A phenylalanine on a loop of Corynebacterium TsaE, a tRNA threonylcarbamoyladenosine biosynthesis protein, marks the site addressed by this 89-residue minibinder. All structures and binding effects here are computed, and none is measured.

Target: MVTIDDVATGEDLVGATVRCESVAETQHVGELLGRMLVAGDVVLLHGPLGAGKTTLTGGLARAMNVRGRVTSPTFTIARVHKPCTPADAGEHGSAEAGVHASAGAALIHVDAYRLRESGEDPMDVLESLDLDWQLADSVVVAEWGDGMMEQLAPVYYYVDIDRERAVREDPDSEARYISVEKRTSGTGTGN

Starting binder: HMNLTIDKRVVKPLPDGSARVNLLIEVDGVTRVLMFDAESADDADLVAAMREAFAGDGLPDPGEVSSELTYTLLDPDGNVLAERILKLR

Folding the sequences together gives this model.
Amino acid sequence: MVTIDDVATGEDLVGATVRCESVAETQHVGELLGRMLVAGDVVLLHGPLGAGKTTLTGGLARAMNVRGRVTSPTFTIARVHKPCTPADAGEHGSAEAGVHASAGAALIHVDAYRLRESGEDPMDVLESLDLDWQLADSVVVAEWGDGMMEQLAPVYYYVDIDRERAVREDPDSEARYISVEKRTSGTGTGN
Amino acid sequence: HMNLTIDKRVVKPLPDGSARVNLLIEVDGVTRVLMFDAESADDADLVAAMREAFAGDGLPDPGEVSSELTYTLLDPDGNVLAERILKLR
């Protein structure tokens, strides 16, 4: 286990557990991941309601320099955040973002909770809306996607956000233990 | 004002008589996929479900966006059965 101050890159997170003391530090873990990830990457976020999945995704989206705020509306199961363009730089990005934005990936943020309840195959939903082809140009971040979303890429990142450990140590703690593991997807559900 | 467009609209009748609705919308430059169920594929039930989902997600009434929409009706295997028109106003 390392502190957030010991981590300089997203690659430093892989195979590690980091203690985050605040919302800002959880966002920073997201930012480090966002800098590391490339189009076609898949991130599965594991943790209970209120663990910080959306907070981490917000940091990730910011590092990717994508349009729009990260939110979690009830009936919205997926959001596509396109990369910012040079035209956006005056209000949304910086001057150096224009070069990176032209080569940047979109962020597809999925909340698979309703998909799990409905029994729908995520690929069927994406195909019905003509979105399946965008996956190759995007980073996918899925909340609640365990057992459903692993098949989107041969290698994916599993991120666990654990608040329970911190609460056991100190009931007043707002800390989170965040672990990142790089996994290979199987030919089946893998569990 | 929120900039909202409704792009793709897909309806799939389910075995229990309800209907699954998937929408591709754009809100303030962000594309969203909505998923919700209507009591049936009848027009009144589709409109009611759509209004409930939009209100629940803080979106304008869909009738304020358009007076009518086309949608794709699917069979259970995802094949297109028909293109339909849904009146919202």
């Amino acid at each position: 286990m390392v502190t957030i101050d010991d981590v300089a890159t997203g690659e430093d997170l892989v195979g590690a557990t980091v203690r985050c003391e605040s919302v800002a530090e959880t966002q920073h873990v997201g930012e480090l991941l966002g800098r590391m990830l490339v189009a076609g990457d898949v991130v599965l976020l594991h943790g209970p309601l209120g663990a910080g999945k959306t907070t981490l995704t917000g940091g990730l989206a910011r590092a990717m320099n994508v349009r729009g705020r990260v939110t979690s509306p009830t009936f919205t199961i997926a959001r596509v955040h396109k990369p910012c363009t040079p035209a956006d730089a005056g209000e949304h990005g910086s001057a150096e973002a224009g070069v990176h934005a032209s080569a940047g990936a979109a962020l597809i943020h999925v909340d698979a909770y309703r998909l799990r309840e409905s029994g729908e195959d995520p690929m069927d939903v994406l195909e019905s809306l003509d979105l399946d082809w965008q996956l190759a140009d995007s980073v996918v971040v899925a909340e609640w996607g365990d057992g459903m979303m692993e098949q989107l890429a041969p290698v994916y990142y599993y991120v666990d956000i654990d608040r329970e450990r911190a609460v056991r140590e100190d009931p007043d703690s707002e800390a989170r233990y965040i672990s990142v593991e790089k996994r290979t997807s199987g030919t089946g559900t893998g569990n | 004002h929120m900039n909202l467009t409704i792009d793709k609209r897909v309806v799939k009748p389910l075995p229990d008589g309800s209907a699954r609705v998937n929408l591709l919308i754009e809100v303030d430059g962000v594309t969203r996929v909505l998923m919700f169920d209507a009591e049936s594929a009848d027009d009144a039930d589709l409109v009611a479900a759509m209004r409930e989902a939009f209100a629940g997600d803080g979106l304008p009434d869909p009738g304020e966006v358009s007076s009518e929409l086309t949608y794709t009706l699917l069979d259970p295997d995802g094949n297109v059965l028909a293109e339909r028109i849904l009146k919202l106003r």

That phenylalanine is target F75. The binder's third strand pairs with the target backbone between F75 and V80, its helix meets the target's P73–T76 loop, and its first two strands face target E120 and S128–L131. Below, residues belong to the binder unless marked as the target's. Each variant is made from, and compared with, the reference: the best design so far.

Is the E52->I, D57->Y variant predicted to bind more tightly or more loosely than the reference?

Result: More loosely. On the helix, D57 hydrogen-bonds to the backbone of target T74, F75 and T76 and to the T76 side chain. Tyrosine keeps only the backbone bonds to target F75 and T76, and M35 loses its pairing with target F75. I52 gives up a marginal contact with that same phenylalanine.

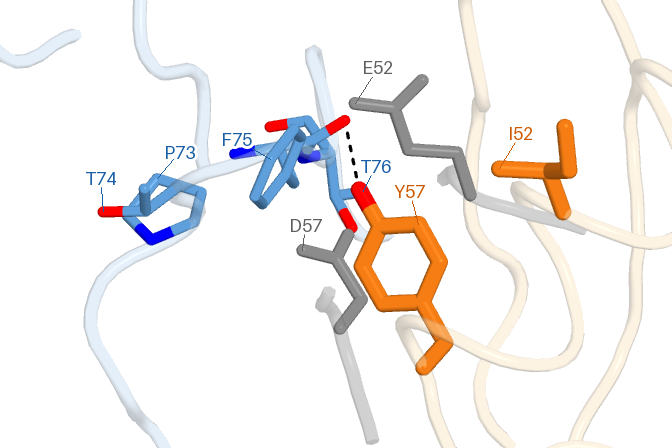
D57->Y and E52->I beside target P73–T76, with old side chains gray, new ones orange and target residues blue. Dashes in these pictures mark polar contacts in a single prediction; the description keeps to bonds found in a majority of the models.

Could E52->S with L74->F give a tighter predicted hold?

Result: No, the hold stays similar. E52 only grazes target F75, and neither S52 nor F74, on the fourth strand, makes a lasting contact. E52 thus seems dispensable, pointing to D57->Y as the earlier problem.

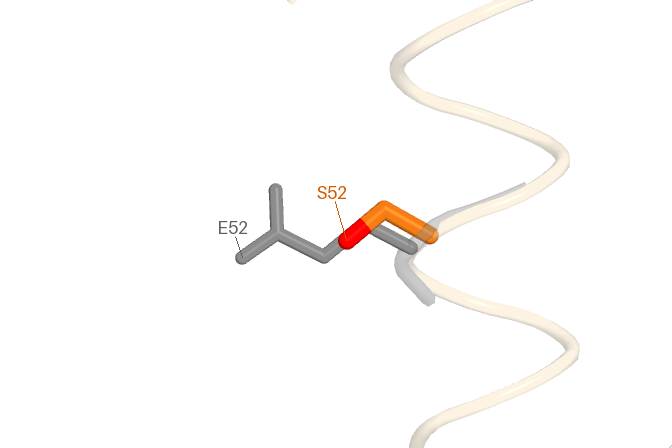
E52->S, with no target residue near enough to draw.

Does the K8->R, L34->Q variant lose or gain predicted affinity?

Result: Neither. On the first strand, arginine forfeits K8's salt bridge to target D130. On the third, glutamine keeps L34's contact with target F75 but not T76. M35 newly touches target E120, which may compensate.

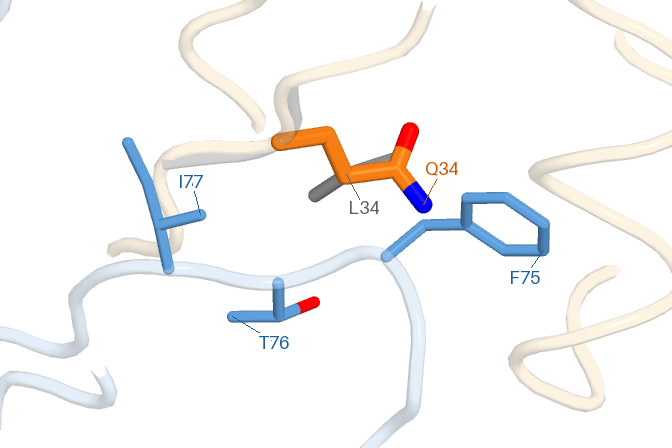
L34->Q beside target F75, T76 and I77.

If built, would the K8->Y, D57->Y variant be expected to beat the reference?

Result: Probably not; it would fall far short. The binder cannot be placed reliably, so its new contacts are unknown. Removing both K8's charge beside target D130 and D57's carboxylate at the target loop plausibly loosens two separate anchors.

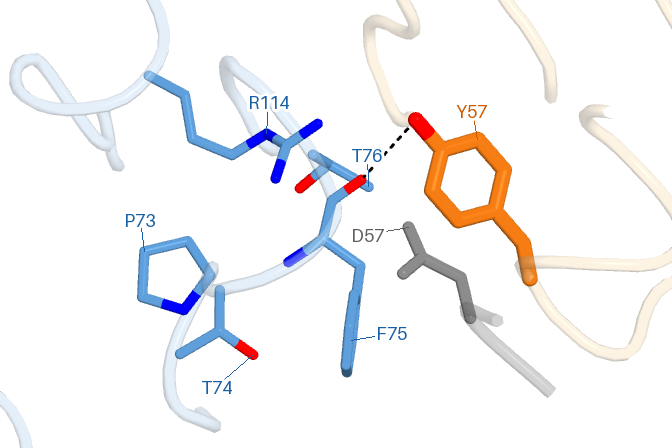
D57->Y with target P73–T76 and R114.

What is the impact of N22->F with F36->M on modelled binding strength?

Result: It increases. On the second strand, N22 touches only target L129, whereas phenylalanine also reaches target I77, E120 and V125. A large nonpolar ring suits this mostly hydrophobic patch. M36 preserves F36's contact with target F75, and the two effects cannot be separated. Both substitutions enter the reference.

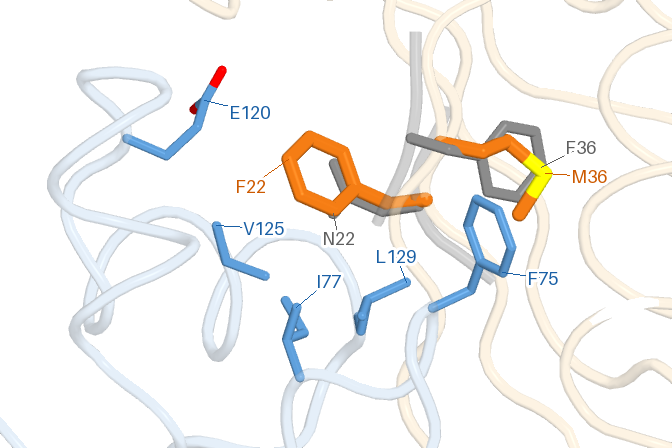
N22->F and F36->M with target F75, I77, E120, V125 and L129.

Is the M35->V, D57->Y variant a tighter or a looser binder in the prediction?

Result: Far looser, with no dependable bound arrangement. In the reference, M35 pairs with the target F75 backbone and lays its side chain against target I77 and R114. Shorter, branched valine may lack that reach, compounding the loss of D57.

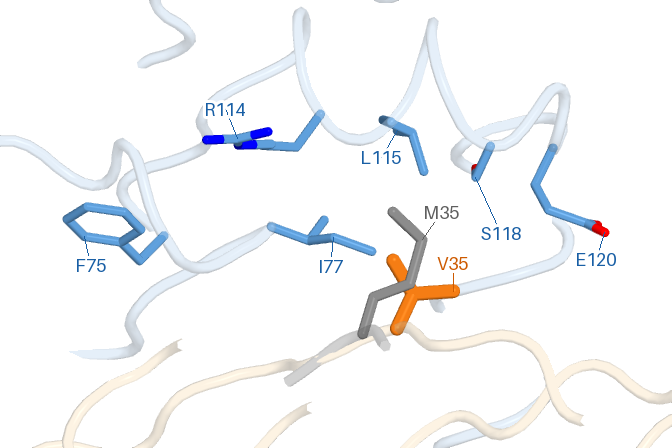
M35->V with target F75, I77, R114 and L115.

Could R32->T with L74->K tighten the computed hold?

Result: Yes, the hold is tighter. R32, on the third strand, puts a positive charge close to target R79. Threonine still touches target T76 and R79 but replaces the likely repulsion with a hydrogen bond. K74 brushes target S128, where leucine makes no stable contact, and may contribute too. Both are carried forward.

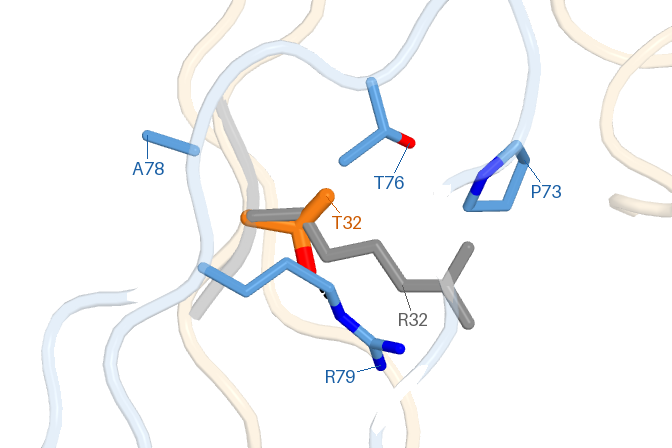
R32->T beside target P73, T76, A78 and R79.

Does predicted affinity rise or fall with F22->R and A53->F?

Result: It falls sharply. Arginine leaves F22's hydrophobic patch for target S128 and a salt bridge with target D132, while F53 loses alanine's contact with target F75. The binder shifts, and K8 parts from target L129 and D130. Charge at a nonpolar patch and bulk on the helix could each be responsible.

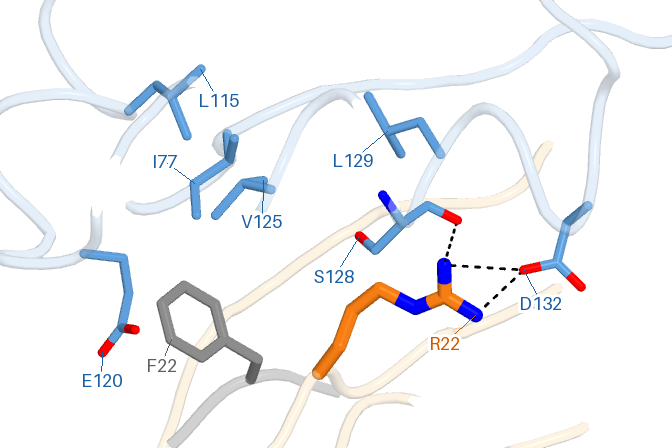
F22->R with target I77, V125, S128, L129 and D132.

Would a binder carrying K12->S and D57->K be expected to outperform the reference?

Result: Probably not; it would trail badly. Serine removes the first strand's salt bridge to target E120. K57 hydrogen-bonds to target S72, T74 and T76 but lacks aspartate's bonds to the target F75 and T76 backbone, and M36 loses target F75. Lysine donates hydrogen bonds where aspartate accepts them, probably making it a poor substitute.

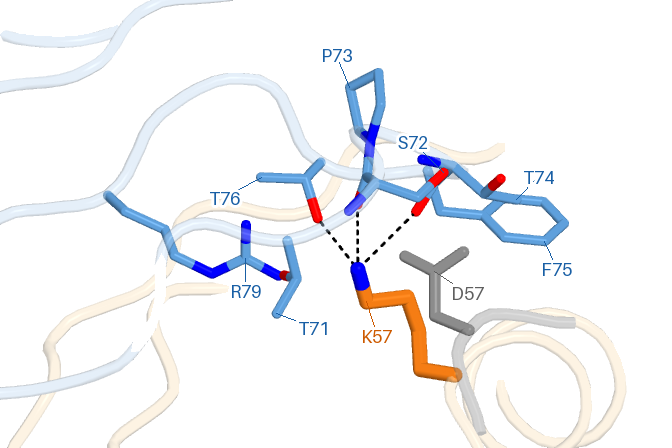
D57->K beside target T71–T76 and R79.

How do K8->N and L34->F affect computed binding strength?

Result: It decreases. Neutral asparagine trades the salt bridge to target D130 for a hydrogen bond to the target L129 backbone. F34 keeps target T76 and adds F75. Since the K8->R variant loses the same bridge without penalty, the contacts do not fully explain this drop.

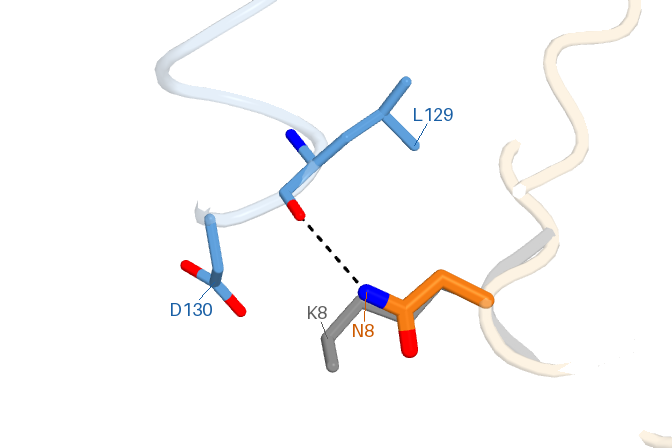
K8->N beside target L129 and D130.

Is the K12->G, A53->L variant modelled as tighter or looser than the reference?

Result: Looser. Glycine loses the bridge to target E120 and generally destabilizes strands. L53 still touches target F75, but K8 lets go of target L129 and D130. New links from R9 to target L129 and from E26 to target K82 apparently do not compensate.

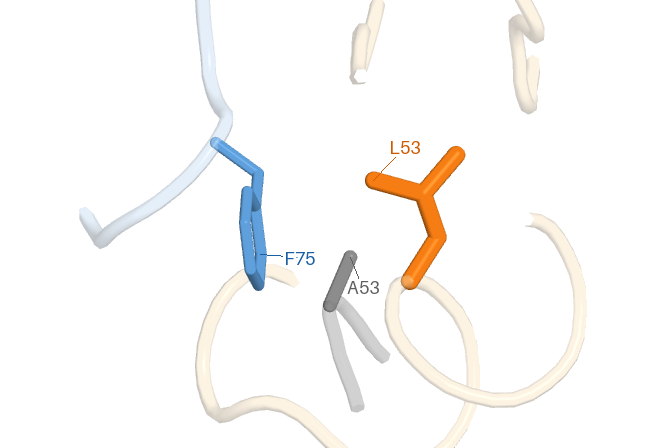
A53->L beside target F75.

Could T32->E with D57->E strengthen the predicted hold?

Result: No, it loosens. E32 turns threonine's hydrogen bond with target R79 into a salt bridge, which looks favorable. E57 keeps aspartate's charge but loses its hydrogen bonds to target T76, suggesting that side-chain length matters at this loop.

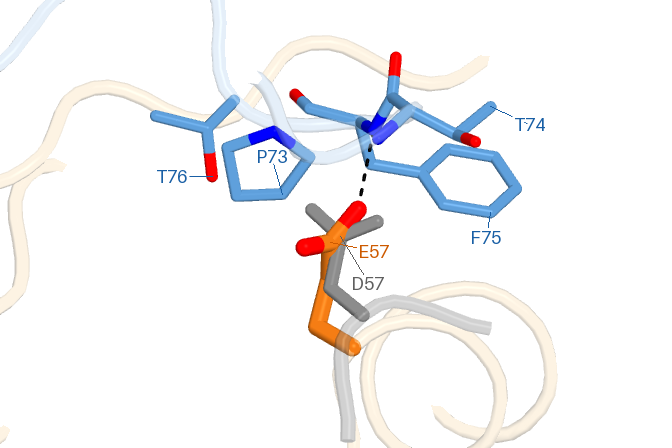
D57->E beside target P73–T76.

Does the R9->A, L81->I variant lose or gain computed affinity?

Result: It gains affinity. Neither position, on the first and fifth strands, steadily touches the target before or after. Elsewhere, V10 now meets target S128, and K74 hydrogen-bonds to that serine's backbone. The effect seems indirect, and its cause is unclear. Both substitutions are kept.

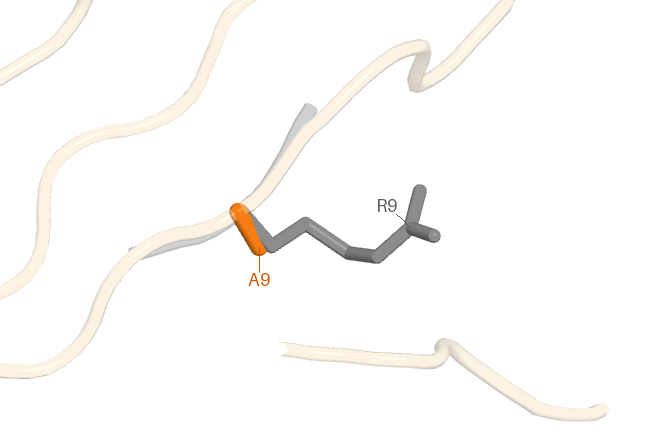
R9->A, with no target residue close enough to show.

If made, would the L34->M, A41->D variant be predicted to beat the reference?

Result: Probably not; they would be even. Methionine exchanges leucine's contact with target T76 for one with target F75, apparently a fair trade. Loop position 41 stays out of the interface.

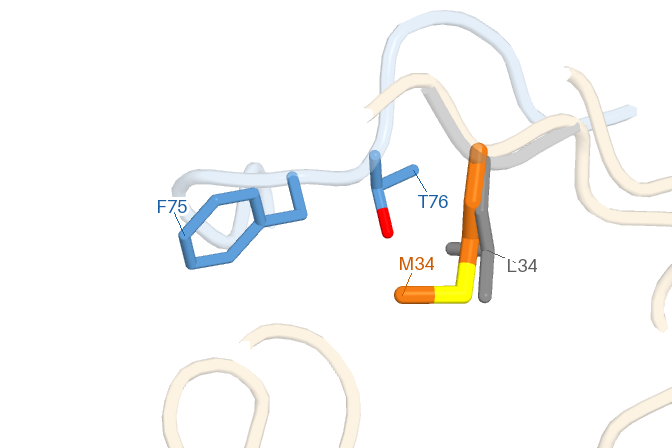
L34->M beside target F75 and T76.

What do L34->M and F54->M do to predicted binding strength?

Result: It is essentially unaffected. M34 again moves from target T76 to F75, and helix position 54 makes no lasting contact either way. F22, L24 and M35 lose contacts with target leucines, perhaps offset by T31 reaching target L131 and K74 bonding to the target S128 side chain.

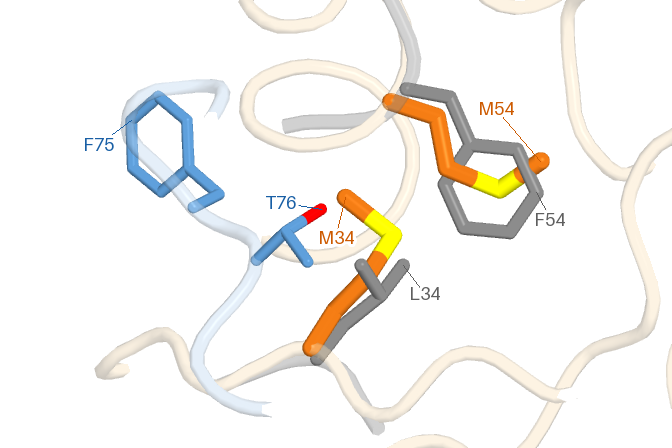
L34->M and F54->M with target F75 and T76.

Is the S18->R, V80->P variant expected to bind more tightly or more loosely?

Result: Neither; it roughly matches the reference. These positions, in the binder's second strand and a loop, have no persistent target contact with either old or new side chains.

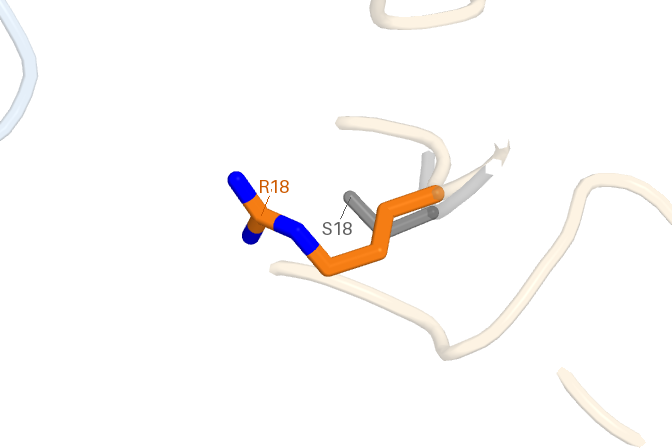
S18->R, with no target residue within drawing distance.

The best design carries R9->A, N22->F, R32->T, F36->M, L74->K and L81->I. It is predicted to bind far better than the start, with a confidently modelled interface.

Final binder: HMNLTIDKAVVKPLPDGSARVFLLIEVDGVTTVLMMDAESADDADLVAAMREAFAGDGLPDPGEVSSELTYTLKDPDGNVIAERILKLR

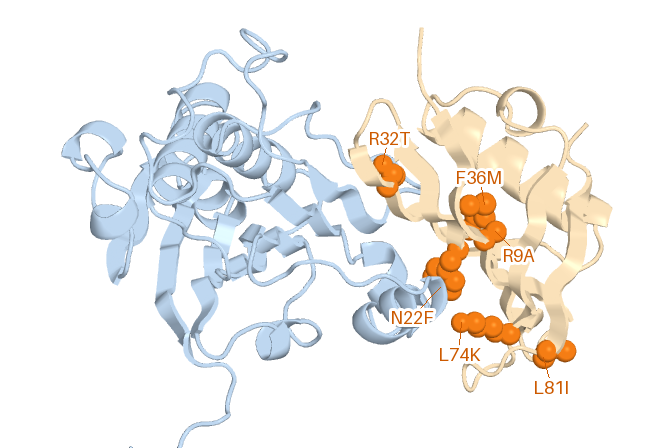
The final complex, with the target pale blue, the binder pale orange and side chains that differ from the start as orange spheres.

The predictions favor a binder that pairs T31, V33 and M35 with the target backbone and presents a short hydrogen-bond acceptor, D57, to the target's T74–T76 loop. They favor nonpolar side chains around this core: F22 against target V125 and L129, M35 against target I77, and M36 and a small A53 beside target F75. Positive K8, K12 and R20 complement target D130 and E120, neutral T32 suits target R79, and K74 reaches target S128. Positions 34 and 52 appear more tolerant.

The predictions argue against replacing D57, putting positive charge at 22 or 32, enlarging A53, or shortening K12 or M35. Because every substitution comes paired with another, each preference is an inference, best supported for D57, where every variant replacing it falls short.